# Mutations in a nanobody against a Pectinatus DUF2922 protein

The target is a DUF2922 domain-containing protein from Pectinatus.

Target sequence: MAATKKLQMVFALEDGKKLTYSLSNPKDGITKAEVEAAMNSMITNNIVSKNGVAASTIAEAYVRTTENVELA

Starting nanobody (both chains are numbered sequentially): QVQLQESGGGSVQAGGSLRLSCVASGSTDNIVEVDWYRQAPGKQRELVAGIFSIGYLYYGDFVKGRFTISRDNAKNTVYLQMDSLKPEDTAVYYCAANVLLPSGALEKYWGHGTQVTVSS

Structure prediction before any mutation:
């Protein structure tokens, strides 16, 4: 039961590069609709940027689950 | 419909602290973001901090670590802890909620505001 989850929010920047924001321990039952609503708001409020280049669109969003399996 | 009520404003000397509360009521299930804005007389309303239903939070650049936004889901309440207050923080502080509509659009609801006054 040692799985860890991270929400990966991938933004496309105006220069074509991508920037990923990660959120640890996302809530169970998180939906694509609420994640995309949050990401669109982050774009509109201009809070996602790198080196002065702002995010323009959502590239992708997903939950990454990582589990270490102990070897016998 | 969502209704928002701010509280916790008041007068404080520079360097002091206040905690603002924003209580949401009504159809709160589709609130995806709660923000704090502020507006000083003669100035445009500016974003102070926000917290998303997904758990991500952010602050305006002028905050510089002095304010902390947090949430108590059991009480449908969002807090803004304001520390190291400066006279330039004097403003009416508004709570706003973004509600996700079935169309995918966001509809914004506003509270009535609470006055924060910071004296030298």

All structures here are predicted, and every judgement of binding is computed from them rather than measured.

## I54V

This mutation shortens I54 in the binder's CDR2, which rests against target loop residue I30 and helix residues E34, V35 and A38. In silico, I54V should lower affinity, and the starting design is kept. No reliable complex emerges, so new contacts are unknown. Valine may be too short to fill this largely nonpolar site.

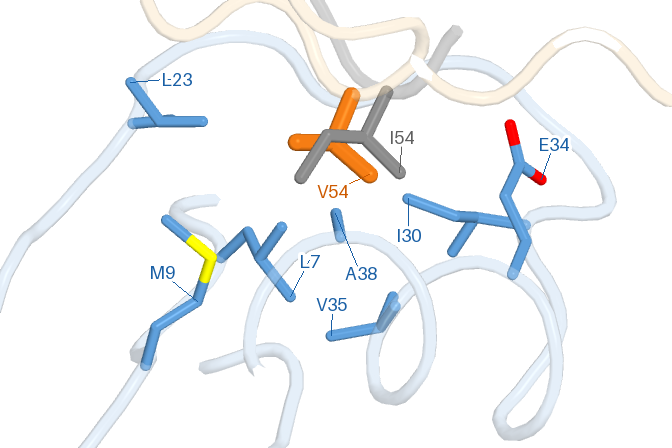
I54V near target I30, E34, V35 and A38, with the old side chain gray, the new one orange and target residues blue. Each close-up shows one of several predicted models, with close polar atoms joined by dashes; the description keeps to bonds found in a majority of the models.

## Y56I

Binder Y56, also in CDR2, lies against target Y21 and M42. Assessed against the target, Y56I shows a predicted loss in affinity and is dropped. Its placement is uncertain, but isoleucine probably lacks the reach and flat face with which tyrosine bridges the target's strand and helix.

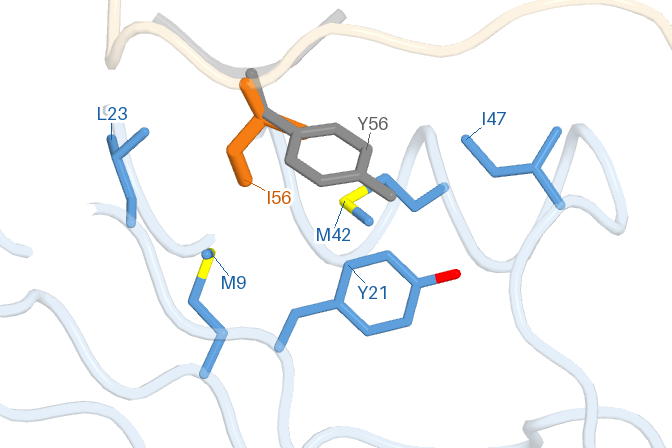
Y56I near target M9, Y21, L23 and M42.

## V34M/Y58M

Binder V34 in CDR1 makes no consistent target contact, while Y58 in CDR2 hydrogen-bonds to target N45 and touches I47. Predicted affinity after V34M/Y58M improves, making this the best design so far. Binder M34 stays off the interface, M58 lies against target N45 and I47, and binder Y56 now reaches target M9 and L23. A flexible methionine at 58 may let CDR2 settle more closely, although neither mutation can be credited alone.

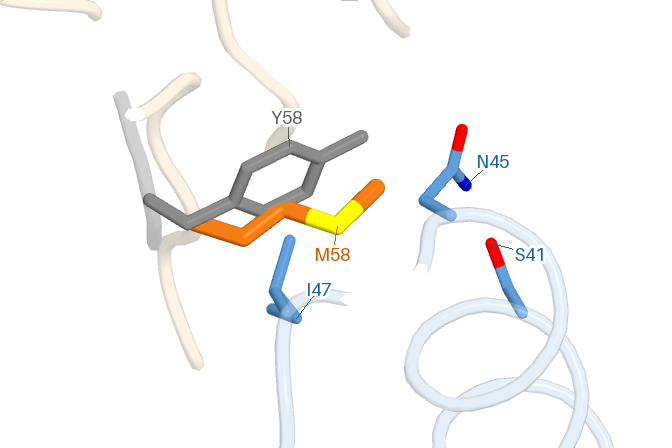
Y58M near target S41, N45 and I47.

## V32N

Binder V32 in CDR1 now only grazes target E34 and A37. Compared with the best design so far, V32N is predicted to give a better binder, and it is carried forward. The new amide hydrogen-bonds to the backbone of target E34, which valine's side chain cannot do. This seems to outweigh the loss of binder S53's hydrogen bond to E34 and of binder I54's contacts with target V35 and A38.

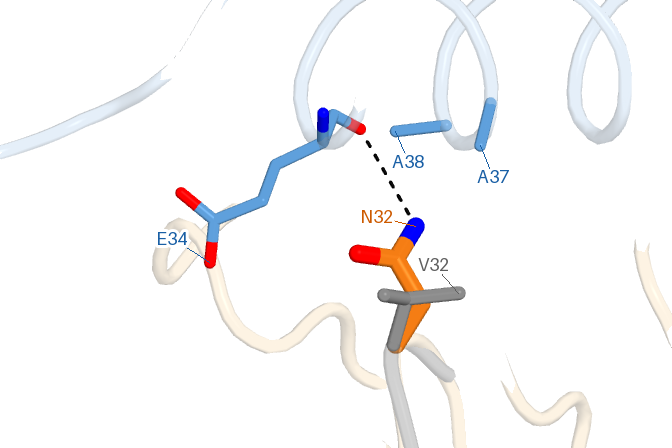
V32N near target E34, A37 and A38.

## I54K

Lysine replaces binder I54, which currently touches target I30 and E34. Put simply, I54K is expected to make the binder stick far less tightly, and it is discarded. No dependable pose is found. Although target E34 offers an opposite charge, the site probably needs a close nonpolar fit that lysine cannot supply.

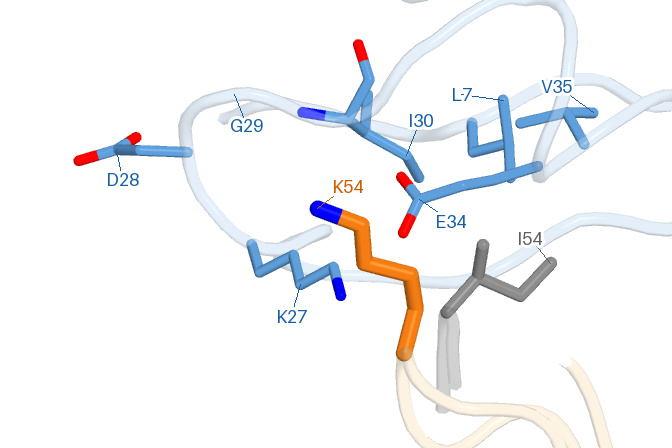
I54K laid onto the earlier design's pose, near target K27, I30, E34 and V35.

## I54P/Y59H

Both mutations lie in the binder's CDR2, where I54 touches target I30 and E34, and Y59 brushes I47. In silico, the pair should lower affinity sharply, so neither is kept. The complex cannot be placed with confidence. Proline could both distort the loop and leave the isoleucine's space unfilled, but the histidine may also contribute.

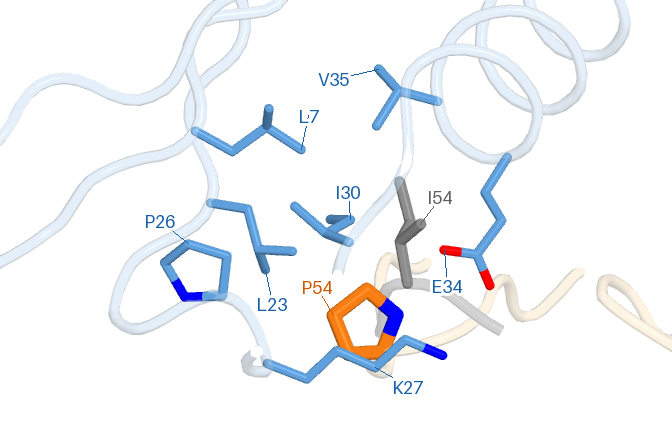
I54P laid onto the earlier design's pose, near target L23, I30, E34 and V35.

## F52L

Binder F52 in CDR2 covers A38, S41 and M42 on the target helix. Variant F52L shows a computed loss in affinity and is set aside. Leucine keeps A38 and M42 but misses S41. Binder I54 gains target M9, L23 and V35, while binder N32 loses its backbone hydrogen bond and Y56 leaves target M9. The smaller side chain apparently lets the interface shift into a poorer fit.

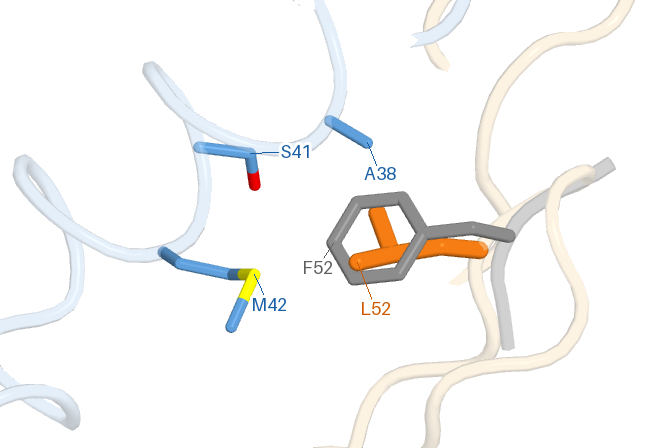
F52L near target A38, S41 and M42.

## S53K

Binder S53 in CDR2 makes only glancing contact with target K27 and E34. Predicted affinity after S53K improves, and this becomes the best design so far. Lysine lies along target E34 and forms a salt bridge with it. Binder N32 now also packs against E34, and I54 regains target V35. The likely benefit is a complementary charge added while the neighbouring isoleucine stays in place.

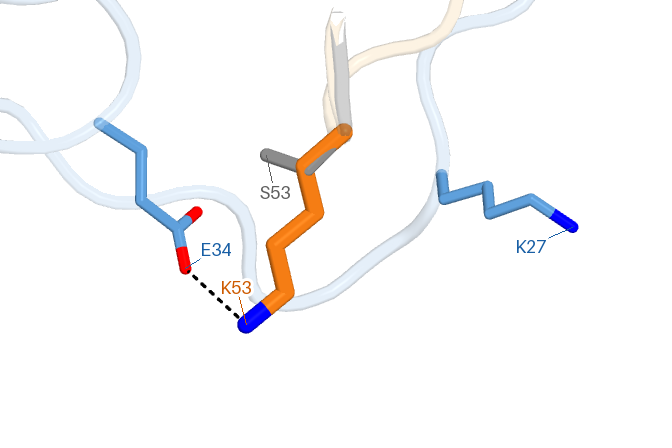
S53K near target K27 and E34.

## I54A

Alanine removes most of binder I54, now seated against target I30, E34 and V35. Relative to the best design so far, I54A is predicted to give a far poorer binder and is rejected. Alanine merely skims target L23, P26, K27 and I30. Since it adds neither charge nor bulk, lost nonpolar packing is the simplest explanation.

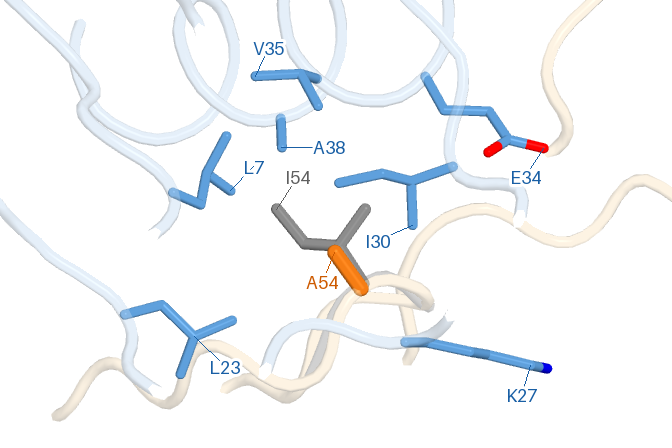
I54A near target L23, K27, I30, E34 and V35.

## M58F

Binder M58 now touches target M42, N45 and I47. In plain terms, M58F should make the binder hold less tightly, so methionine stays. Phenylalanine keeps only I47. A hydrogen bond from binder framework residue Y37 to target N45 disappears, as does binder I54's contact with target V35. A rigid ring, like the original tyrosine, may fit here less well than a flexible chain.

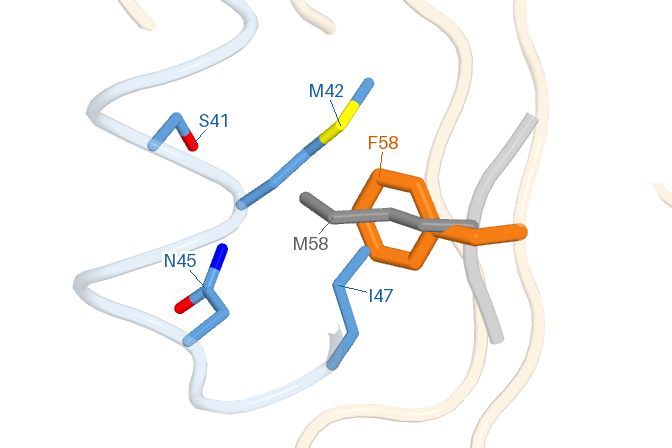
M58F near target M42, N45 and I47.

## I54R

Arginine replaces binder I54 and its contacts with target I30, E34 and V35. In silico, I54R should reduce affinity greatly, and it is not retained. No trustworthy pose results. As with lysine, a long charged side chain seems a poor substitute for compact hydrophobic packing, even beside a target glutamate.

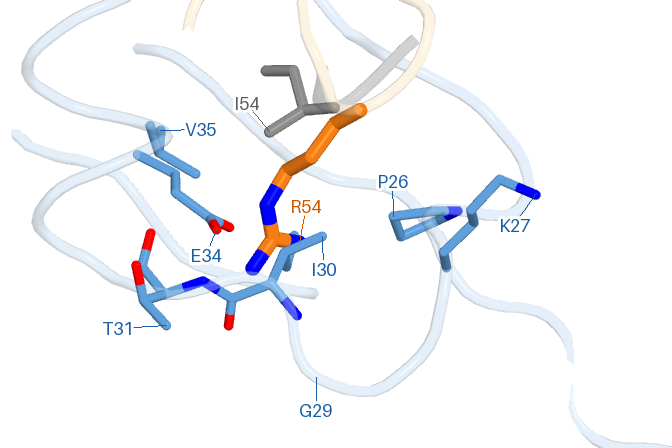
I54R laid onto the earlier design's pose, near target K27, I30, E34 and V35.

## N32V/E33V

In the binder's CDR1, N32 packs against target E34 and hydrogen-bonds to its backbone, while E33 hydrogen-bonds to target S41. Variant N32V/E33V shows a large predicted loss in affinity and is dropped. Its binding mode is unresolved. Valine side chains can form neither hydrogen bond, which plausibly frees CDR1 from the helix, though each mutation's share is unknown.

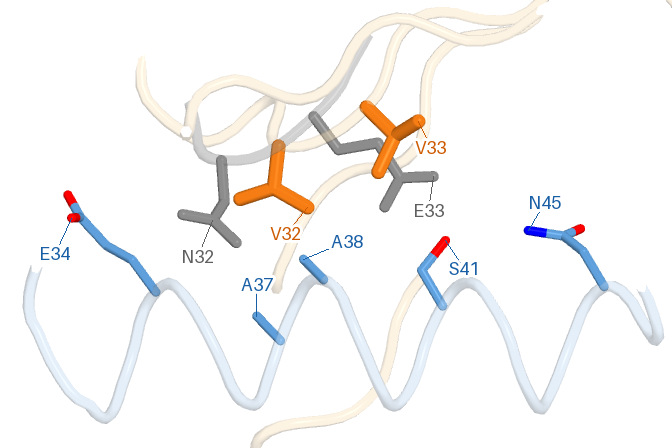
N32V/E33V near target E34, A37, A38 and S41.

## F52H

Histidine replaces the binder's F52 ring over target A38, S41 and M42. Predicted affinity after F52H is greatly reduced, and phenylalanine is retained. No convincing complex forms in the model. Aromatic character alone seems insufficient, since a smaller, more polar ring should cover alanine and methionine poorly.

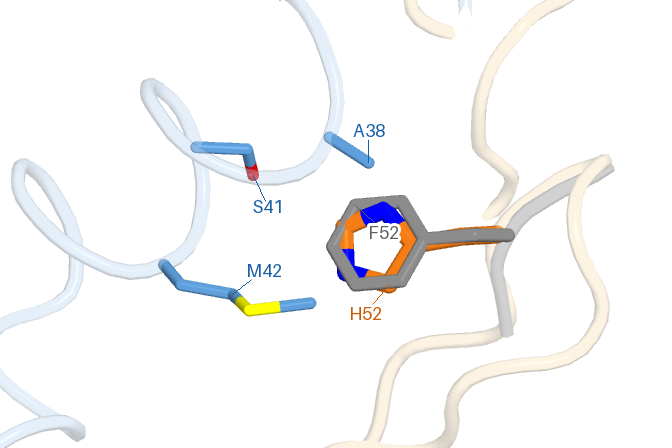
F52H near target A38, S41 and M42.

## E33L

This mutation changes only binder E33, the hydrogen-bond partner of target S41. Against the best design so far, E33L is predicted to yield a poorer binder and is not adopted. Leucine hardly reaches S41, binder N32 stops packing against target E34, and binder I54 leaves target V35. The glutamate's hydrogen bond may therefore help to hold neighbouring contacts in position.

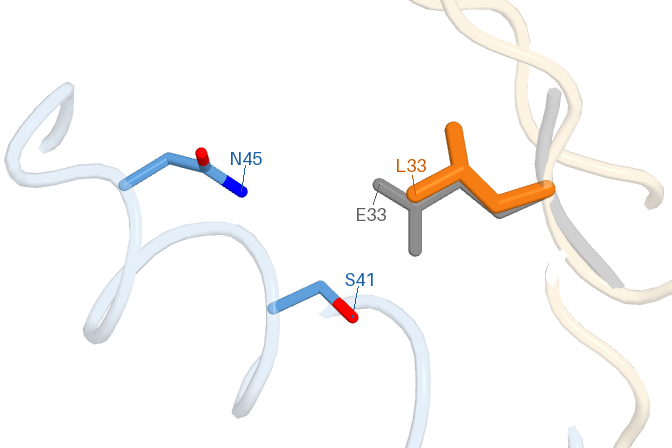
E33L near target S41 and N45.

## E33N/I54V

Binder E33, bonded to target S41, and binder I54, against target I30, E34 and V35, are both shortened. Put simply, the pair is expected to stick far less tightly, and it is discarded. Valine keeps the isoleucine's partners, but asparagine only brushes S41, suggesting that length matters as well as polarity. Binder N32 loses its packing against target E34, and Y56 leaves target L23. Given the earlier result for I54V, both mutations may contribute.

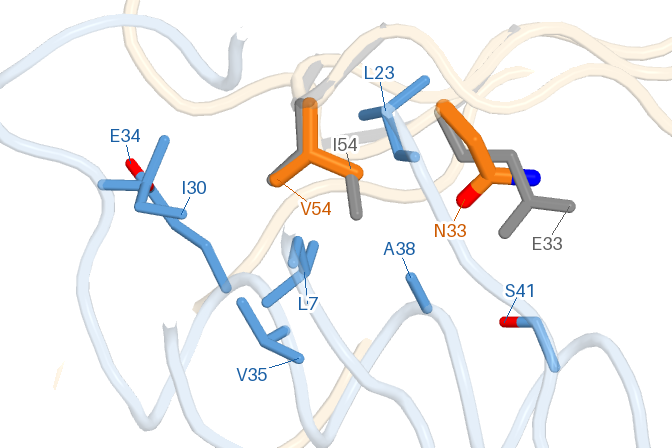
E33N/I54V near target I30, E34, V35 and S41.

## F52L with K53 present

Leucine again replaces binder F52 over target A38, S41 and M42, now beside binder K53. In silico, F52L should lower affinity here too, and it is dropped. Contact with S41 is again lost. Binder I54 trades target I30 for M9, L23 and A38, while Y56 loses M9 and L23. The repeated shift suggests that phenylalanine helps to position the rest of CDR2.

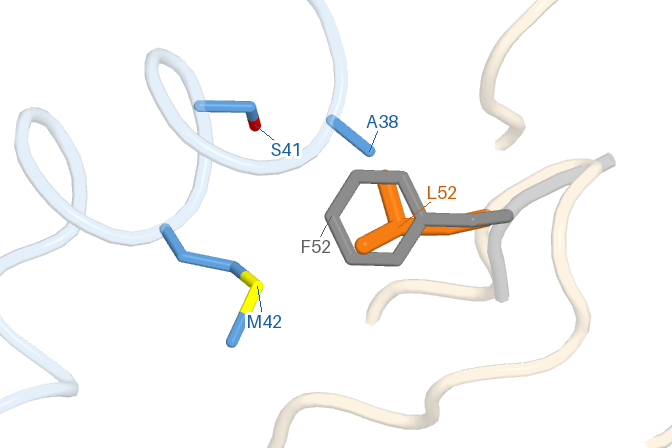
F52L near target A38, S41 and M42.

## F52I/L100Y

Binder F52 covers target A38, S41 and M42, and L100 in CDR3 rests on target A33 and E34. Variant F52I/L100Y shows a large computed loss in affinity and is rejected. Isoleucine misses S41, and tyrosine touches target A37 instead of the leucine's partners. Binder I54 gains target L23 and A38, but N32 loses its hydrogen bond, and neither N32 nor K53 still packs against target E34. The hold around E34 apparently loosens, though the two mutations cannot be separated.

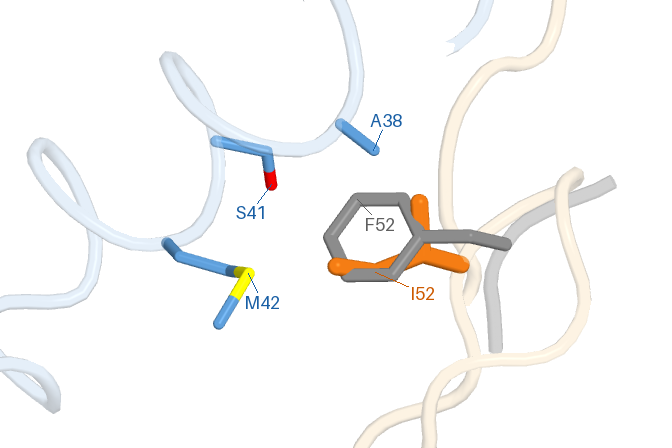
F52I near target A38, S41 and M42.

## F52L/L100E

Here leucine replaces binder F52, over target A38, S41 and M42, and glutamate replaces binder L100, against target A33 and E34. Predicted affinity after F52L/L100E is much reduced, and neither mutation is kept. Leucine again misses S41, glutamate finds no stable partner, and binder N32, K53 and I54 change as in the preceding design. Because F52L alone costs less, L100E probably adds to the loss by removing nonpolar packing and perhaps by repelling target E34.

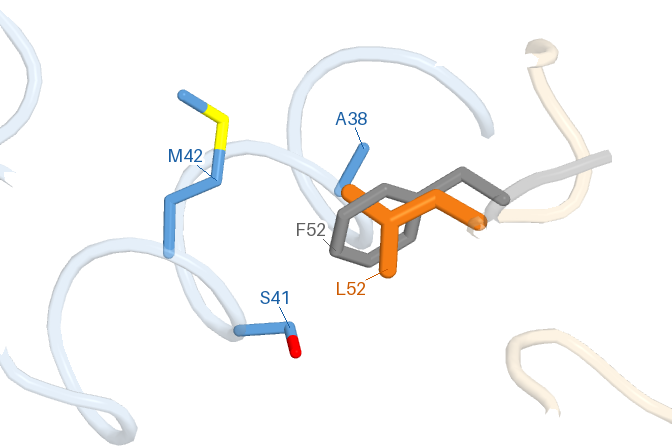
F52L near target A38, S41 and M42.

## V32N/V34M/S53K/Y58M

The best design overall carries V32N/V34M/S53K/Y58M. Its interface is modelled with confidence, and it is predicted to bind far better than the starting nanobody.

Final sequence: QVQLQESGGGSVQAGGSLRLSCVASGSTDNINEMDWYRQAPGKQRELVAGIFKIGYLMYGDFVKGRFTISRDNAKNTVYLQMDSLKPEDTAVYYCAANVLLPSGALEKYWGHGTQVTVSS

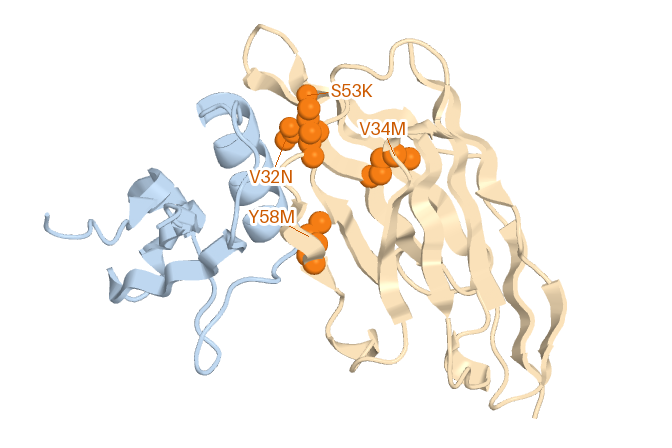
The final complex, with the target pale blue, the binder pale orange and side chains that differ from the start as orange spheres.

The predictions favor a binder that lays a hydrophobic CDR2 against the target helix and its neighbouring strands and loops. Binder position 52 prefers phenylalanine over target A38, S41 and M42, and position 54 prefers isoleucine against I30, E34 and V35. Tyrosine at 56 spans target M9, Y21, L23 and M42, while flexible methionine at 58 fits M42, N45 and I47.

Polar contacts appear to secure this core. Binder N32 hydrogen-bonds to the backbone of target E34, K53 pairs with that residue's charge, and binder E33 reaches target S41. In the binder's framework, Y37 and L47 meet target N45, and in CDR3, L100 and L106 cover target A33, E34 and A37.

On the binder, the predictions disfavor smaller or charged residues at 54, aliphatic or polar replacements at 52, isoleucine at 56, phenylalanine at 58 and loss of the glutamate at 33. Replacing L100 also looks unfavorable, although it is tested only alongside mutations at 52.